# Side-chain substitutions in a minibinder against a cyanobacterial antitoxin

A protein surface that mixes nonpolar side chains with charged groups and exposed backbone poses a chemical problem: a binder must displace water from it without leaving polar groups unpaired. The site studied here, on the antitoxin component of a toxin-antitoxin system from Cyanophyceae, was such a surface. All structures and outcomes described below were predicted by computation, not measured in experiments.

Target sequence: MANKKYQSIKEIAQRFDLDKTDVKHLFGISESTQFRYEKQNPILKDAVVDRLERFNRITKLALELFEDEVETKRWLSTPKTALSGETPLMALATDAGAKKVEAMLYRAEYGMFG

Starting sequence of the 82-residue minibinder: MKKITPEARRRLREIADRIERGEGNAAELVDEAIEIYREYQPEPADDLQDLFGGFNNEQMRRFAHISARIIRLFLRDLEAMQ

The predicted pose of the binder on its target:
Amino acid sequence: MANKKYQSIKEIAQRFDLDKTDVKHLFGISESTQFRYEKQNPILKDAVVDRLERFNRITKLALELFEDEVETKRWLSTPKTALSGETPLMALATDAGAKKVEAMLYRAEYGMFG
Amino acid sequence: MKKITPEARRRLREIADRIERGEGNAAELVDEAIEIYREYQPEPADDLQDLFGGFNNEQMRRFAHISARIIRLFLRDLEAMQ
Repeated sequence: MANKKYQSIKEIAQRFDLDKTDVKHLFGISESTQFRYEKQNPILKDAVVDRLERFNRITKLALELFEDEVETKRWLSTPKTALSGETPLMALATDAGAKKVEAMLYRAEYGMFG
Repeated sequence: MKKITPEARRRLREIADRIERGEGNAAELVDEAIEIYREYQPEPADDLQDLFGGFNNEQMRRFAHISARIIRLFLRDLEAMQ
């Protein structure tokens, strides 16, 4: 188990322009808890670390495909047909949504699998 | 499944080549590839739309290598299925 601290969430929020509502949605941390964690920088619970690692894995795939951080972030915020109109960013809040985004990126990288 | 015609195959290859060489409007060329794929299978068309839809020509030029590769990759896959 990695000893990830809240600083890791702050770095991702800064990189991907996530506000407090986004952090709550993606990682399950209430806004009041975020305020305390910014002061304390505690070790994250396992469930939060799992969400963080999933987020990082899939956003890394997108960044590798597009090779442009600004346009990758725009892509992540644009509704997709494969996600029934949901954005990839919002989809990363759940395992099911994350798997759909990951499959989309894999097909673009390696081709279609039936 | 509808078999790809020689004309559609040639056009998709030409689109990918022109995108990679920076010839013409890259966003329009990708849109044309999407519409060609839609006649044969919705999945490649939907994938291209989800990956590159909404980008303007300047943005698509930055993705020329990637978009050309994916267009060719999807053609290879379509031909392998027929």

The binder met the target through its third and fourth helices and the loop between them. Each mutant was made from, and compared with, the best design up to that point, called the working design.

## L51G and I66N

Combining L51G with I66N made predicted binding much weaker. In the starting design, binder L51 had rested against target A108 and formed a backbone hydrogen bond to target W75, while binder I66 touched target L65. The mutant could not be placed reliably on the target. Loss of nonpolar surface was a likely cause, although the effects of the two substitutions could not be separated.

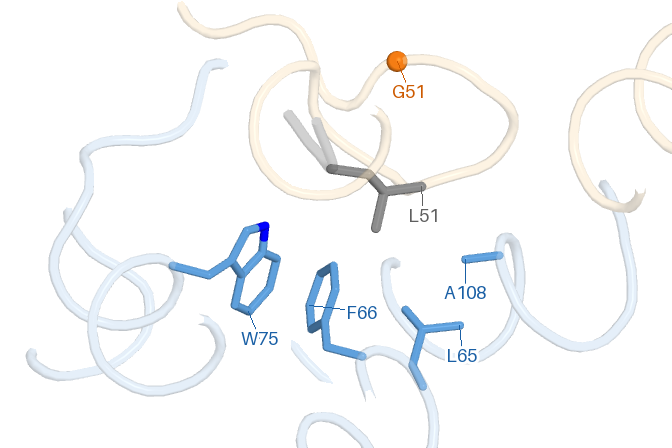
L51G beside target L65, F66, W75 and A108, with the old side chain in gray, the new residue in orange and target residues in blue. Here and below, any dashes link polar atoms that lie close in one sampled model; the description keeps to bonds found in a majority of the models.

## F63L

With F63L, the modelled interaction became much stronger, and this mutant became the working design. Leucine, in the fourth helix, lay against target F66 and E71 as phenylalanine had. Elsewhere, binder L51 gained packing against target W75 and binder E43 reached target M112, while target E71 lost its contact with binder F55 and its hydrogen bond from binder Q59. The smaller, nonaromatic side chain may have let the neighboring surfaces fit together better.

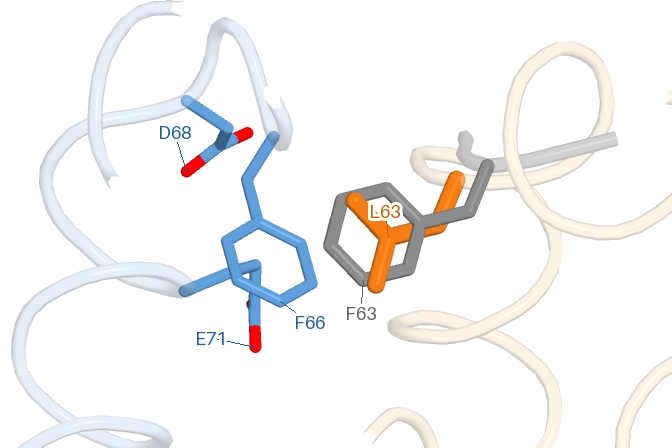
F63L with target F66, D68 and E71.

## G54W and I70W

Predicted binding was much weaker after G54W and I70W were introduced together. Binder G54, in the loop, had made no lasting contact in the working design, whereas binder I70 had sat against target A108. No dependable bound arrangement emerged for the mutant. Tryptophan could have crowded the interface at position 70, restricted the loop at position 54, or both.

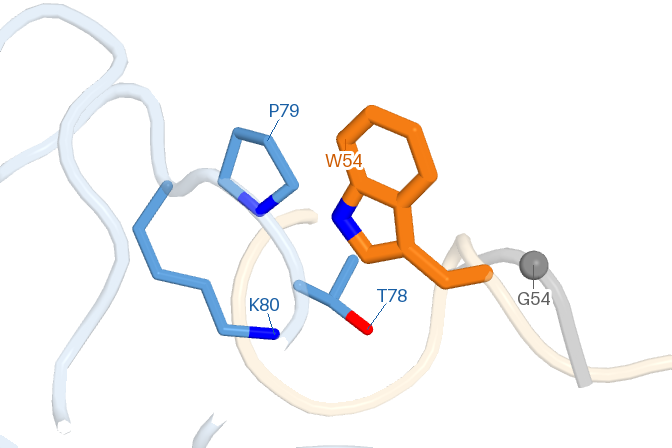
G54W near target T78, P79 and K80.

## I66W

The single substitution I66W greatly weakened the modelled interaction. Tryptophan kept the contact that isoleucine had made with target L65 and also reached target A108, but the binder shifted. Binder L51 lost its packing against target W75 and A108 and met target M104 instead. The large ring appeared to displace a useful arrangement, and new contacts with target R74 and T81 did not compensate.

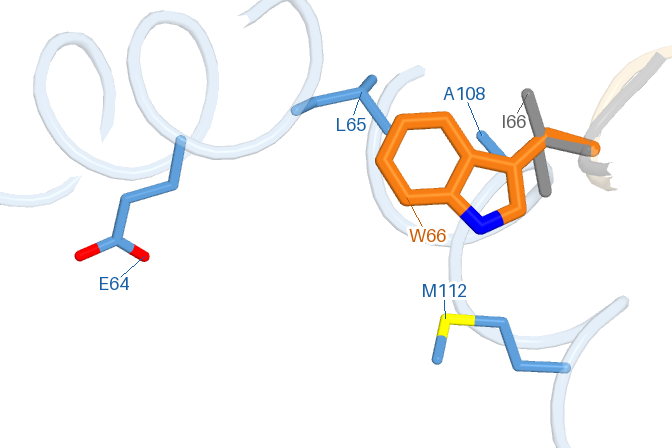
I66W among target E64, L65, A108 and M112.

## R76M

R76M gave much weaker predicted binding. Binder R76, in the fourth helix, had only grazed target Y110, and methionine found no consistent partner. The substitution removed a positive charge, but the contacts did not explain so large an effect.

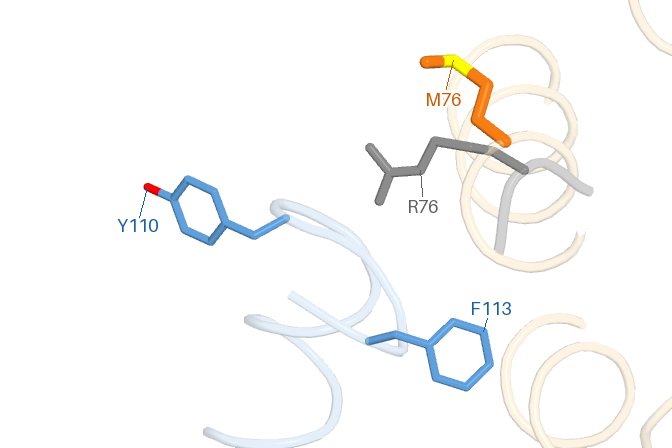
R76M alongside target Y110 and F113.

## R69E and D77K

The paired charge reversals R69E and D77K left the modelled interaction much weaker. Binder R69 had formed a salt bridge with target E109, and binder D77 had lain against target G111 and M112, hydrogen bonding to the backbone of the latter. The mutant's position on the target was uncertain. Glutamate would be expected to repel target E109, and a lysine side chain cannot accept a hydrogen bond as aspartate does, so either change could have been responsible.

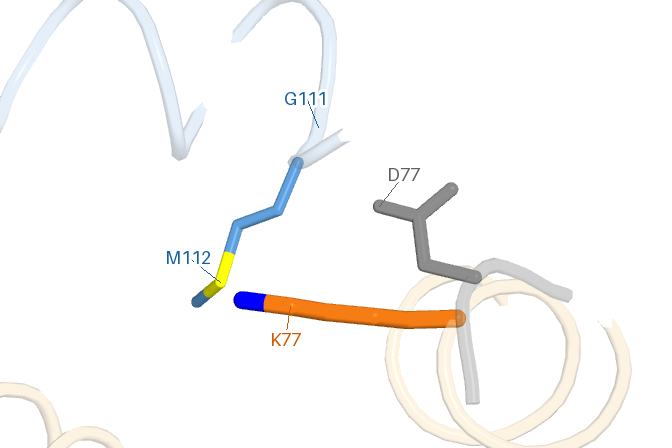
D77K next to target G111 and M112.

## F74L

When F74L was introduced, predicted binding became much weaker. Binder F74 had packed against target M112, whereas leucine made only glancing contact with target R107. The binder moved, parting its L51 from target W75 and its L63 from target E71, while its F55 came against target F66 and E71. The reach of the aromatic ring may have helped to hold the fourth helix in position.

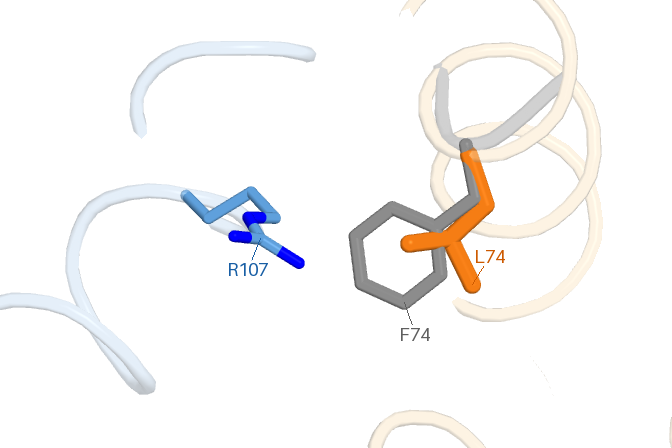
F74L with target R107.

## Q59R and D77Y

Together, Q59R and D77Y weakened the modelled interaction greatly. Arginine kept the packing of binder Q59 against target E71 and R74 and added a salt bridge to the glutamate, but it also brought its positive charge close to that of target R74. Tyrosine touched target F113, giving up the aspartate's contacts with target G111 and M112, including the backbone hydrogen bond. Binder E43, I66 and F74 lost packing as well. These costs plausibly outweighed the new salt bridge, though neither substitution was tested alone.

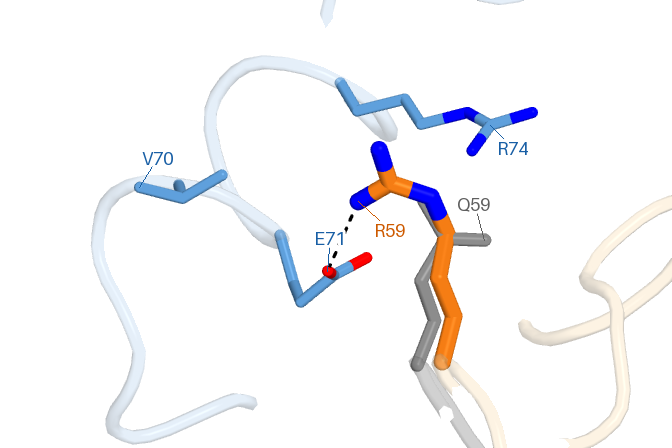
Q59R beside target V70, E71 and R74.

## P44S and L51I

The mutant carrying P44S and L51I, both in the third helix, was predicted to bind much more weakly. Binder P44 had brushed target M112, and serine made no stable contact. Isoleucine at position 51 still touched target A108 but met target W75 through a backbone hydrogen bond in place of packing, and the binder shifted. Branching nearer the backbone may have spoiled the fit, although the loss of proline could also have contributed.

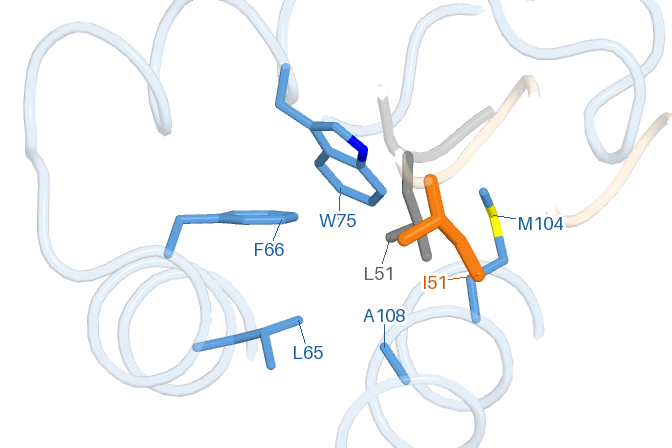
L51I among target L65, F66, W75, M104 and A108.

## N56S

Predicted binding was weaker with N56S. Neither asparagine nor serine at this loop position engaged the target persistently, yet binder F74 lost its contact with target M112. An indirect effect on loop shape was possible, but the local contacts offered no explanation.

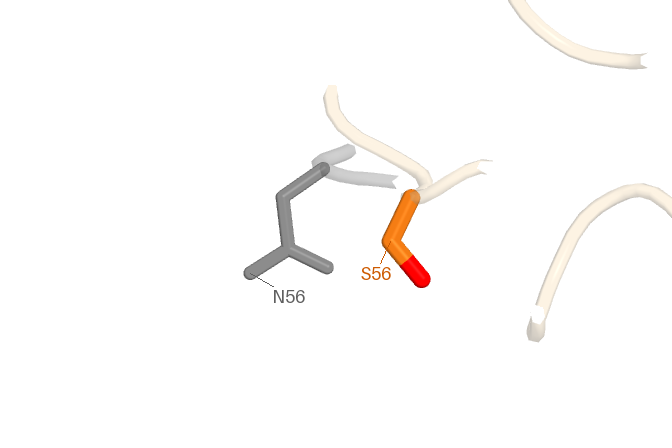
N56S, with no target residue near enough to be drawn.

## L51Y

L51Y left the strength of the modelled interaction about the same. Where leucine had packed against target W75 and A108, tyrosine lay against target M104 and A108 and hydrogen bonded to their backbone. Binder P44 also settled against target M112. The new interactions may have offset the lost packing, suggesting that a larger, uncharged side chain could be accommodated here. The working design kept leucine.

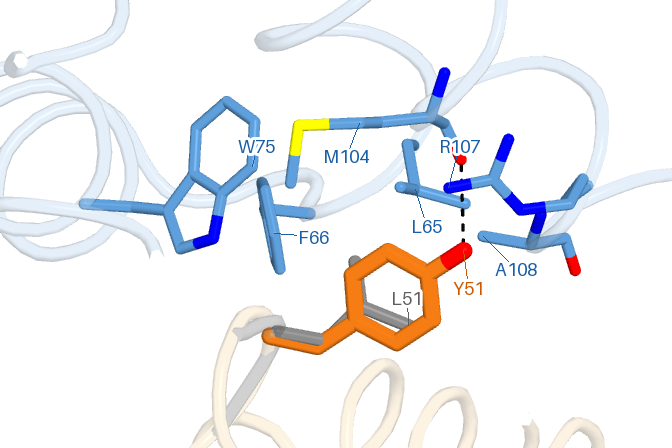
L51Y with target L65, F66, W75, M104, R107 and A108.

## L51E

With L51E, predicted binding was much weaker. Leucine had offered target W75 and A108 a nonpolar surface, and the glutamate mutant yielded no trustworthy model of the complex. The cost of stripping water from a carboxylate in these largely hydrophobic surroundings was a probable reason.

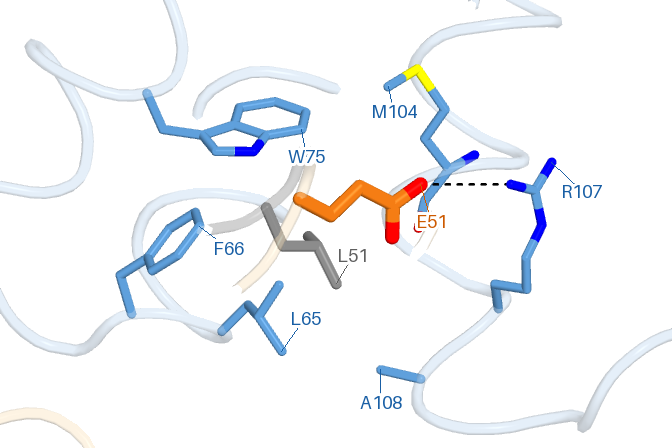
L51E with target L65, F66, W75, M104, R107 and A108.

## D50E

Lengthening an acidic side chain through D50E weakened the modelled interaction. Binder D50 had hydrogen bonded to the backbone of target T81 and A82. Glutamate retained the bond to target T81, along with the backbone hydrogen bonds to target W75 and K80, but merely touched target A82. The shorter aspartate seemed to match the geometry of this target loop better, since the charge was the same in both.

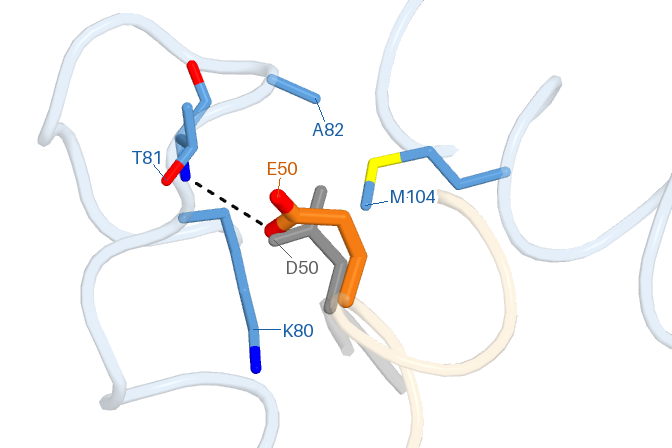
D50E against target K80, T81, A82 and M104.

## L51K

L51K made predicted binding much weaker. With lysine replacing the leucine that had contacted target W75 and A108, the binder could not be positioned with confidence. Because glutamate had behaved similarly and tyrosine had been tolerated, the likely difficulty was burial of a charge of either sign.

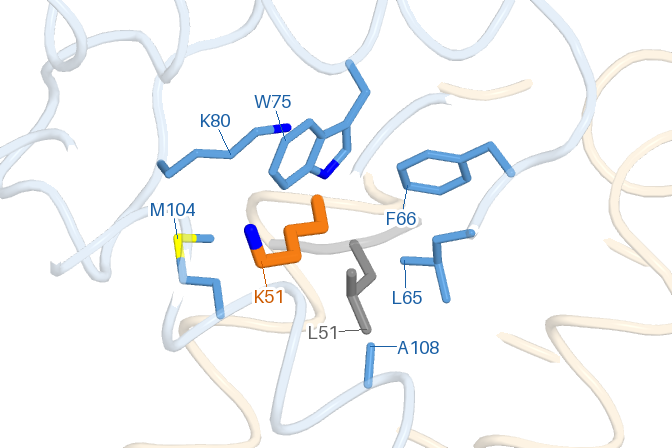
L51K among target L65, F66, W75, K80, M104 and A108.

## R62S

The modelled interaction became weaker with R62S. Binder R62, in the fourth helix, had formed salt bridges with target D68 and E71, whereas serine scarcely reached the latter. Packing was also lost between binder D50 and target T81 and between binder L51 and target W75. This acidic patch appeared to favor a long, positively charged partner.

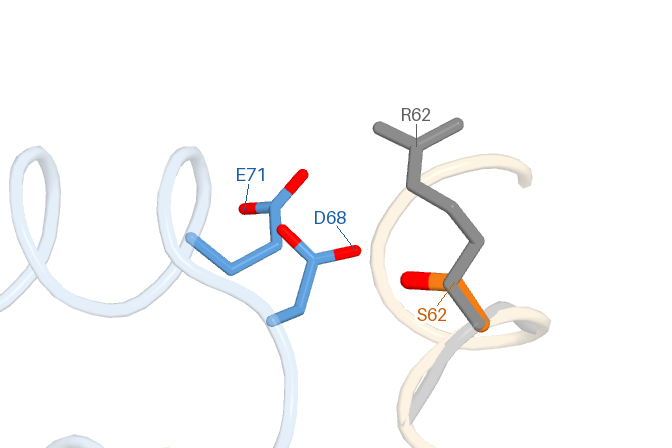
R62S facing target D68 and E71.

## L63Y

Predicted binding weakened greatly with L63Y. Leucine had contacted target F66 and E71; tyrosine stayed against target F66 and hydrogen bonded to its backbone, but no longer packed against the glutamate. Farther away, binder E43 and F74 both lost hold of target M112. Taken with the earlier replacement of phenylalanine, this suggested that an aromatic ring fitted position 63 poorly, even when it supplied a hydrogen bond.

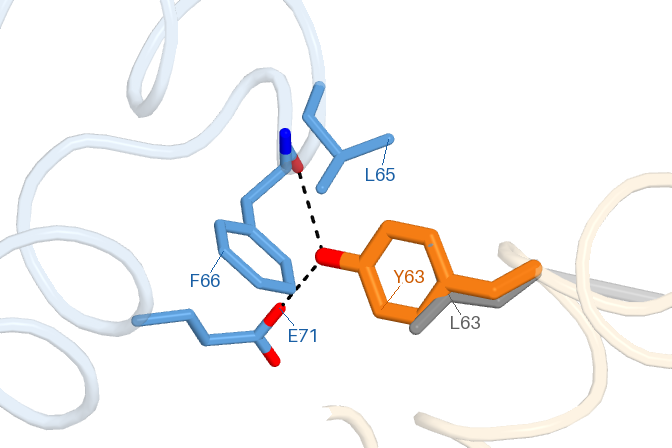
L63Y beside target L65, F66 and E71.

## D47L

D47L made the modelled interaction stronger and joined F63L in the working design. Binder D47, in the third helix, had formed a salt bridge with target R107. Leucine instead packed against that arginine and against target M104 and M112. A salt bridge competes with water and often yields little net benefit, so covering the methionines and the hydrocarbon portion of the arginine was probably worth more.

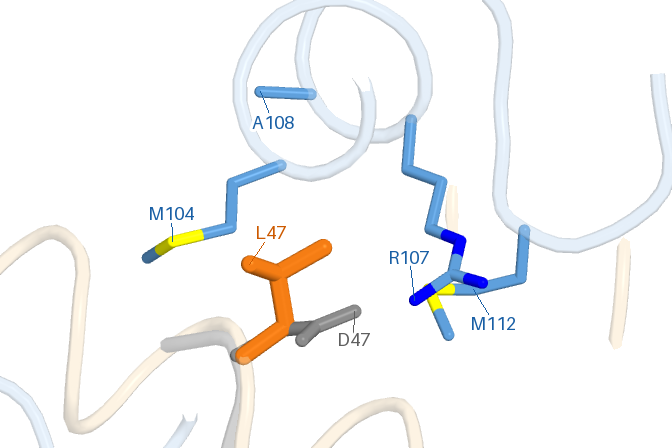
D47L among target M104, R107, A108 and M112.

## P44A and I66V

Predicted binding was stronger with P44A and I66V together, and both were carried forward. Alanine only lightly touched target M112, against which proline had packed, while valine preserved the contact of isoleucine with target L65. Binder F74 gained a contact with target G111, and binder L47 lost its contact with target M112. A small adjustment of fit was conceivable, but the contacts gave no clear reason for the gain, and neither substitution could be credited alone.

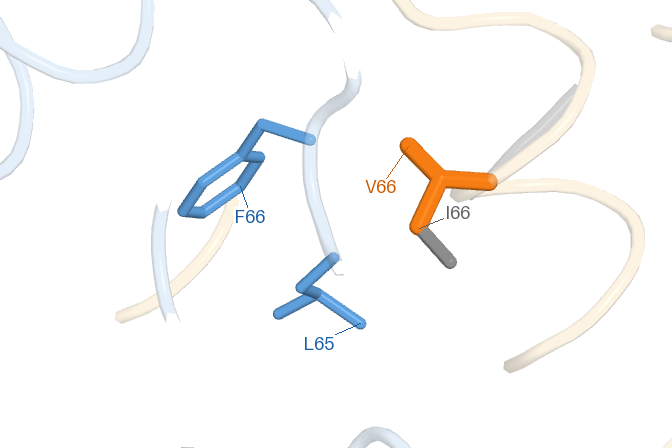
I66V next to target L65 and F66.

## E43F and L73P

Pairing E43F with L73P made the modelled interaction much weaker. Binder E43 had been in marginal contact with target M112, and binder L73 had rested on target Y110 and G111. Neither replacement held a regular contact, and packing was lost between binder F74 and target M112 and between binder M81 and target F113. Proline lacks the amide hydrogen needed within a helix and may have distorted the fourth helix, although a contribution from E43F could not be excluded.

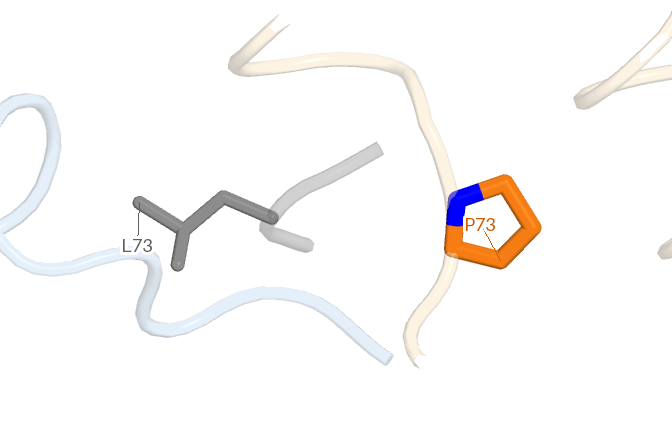
L73P, with no target residue close enough to appear.

## The final design and the preferences of the site

The best design overall carried P44A, D47L, F63L and I66V. Its predicted binding was much stronger than that of the starting design, and its interface was modelled with confidence.

Final sequence: MKKITPEARRRLREIADRIERGEGNAAELVDEAIEIYREYQPEAADLLQDLFGGFNNEQMRRLAHVSARIIRLFLRDLEAMQ

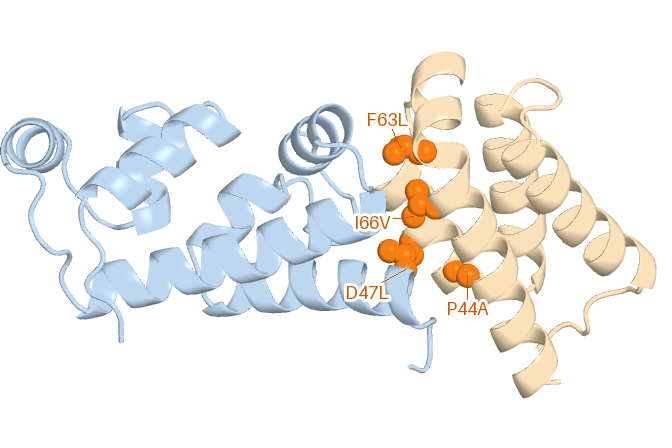
The whole final complex, with the target in pale blue, the binder in pale orange and the side chains introduced by P44A, D47L, F63L and I66V as orange spheres.

The predictions favored a nonpolar center built largely from aliphatic side chains of moderate size. Binder L47 lay against target M104 and R107, binder L51 against target W75 and A108, and binder L63 against target F66 and E71. Valine or isoleucine at binder position 66 covered target L65, and tyrosine was tolerated at position 51. Binder F52, I70 and L73 extended this surface, and phenylalanine was preferred to leucine at binder position 74, beside target M112.

Around that center, the predictions favored well-placed polar groups: aspartate at binder position 50 for the backbone of target T81 and A82, and arginine at binder position 62 for target D68 and E71. Binder R69 paired with target E109 and binder D77 with the backbone of target M112, although support for these came only from combined substitutions. Keeping binder N56 and R76 was also favored, for less evident reasons, though the latter hydrogen bonded to the backbone of target Y110 in the final model.

The predictions disfavored a charge at binder position 51, an aromatic ring at 63, tryptophan at 66 and, probably, proline within the fourth helix. An added hydrogen bond or salt bridge did not strengthen predicted binding in the mutants that gave up established packing to make it.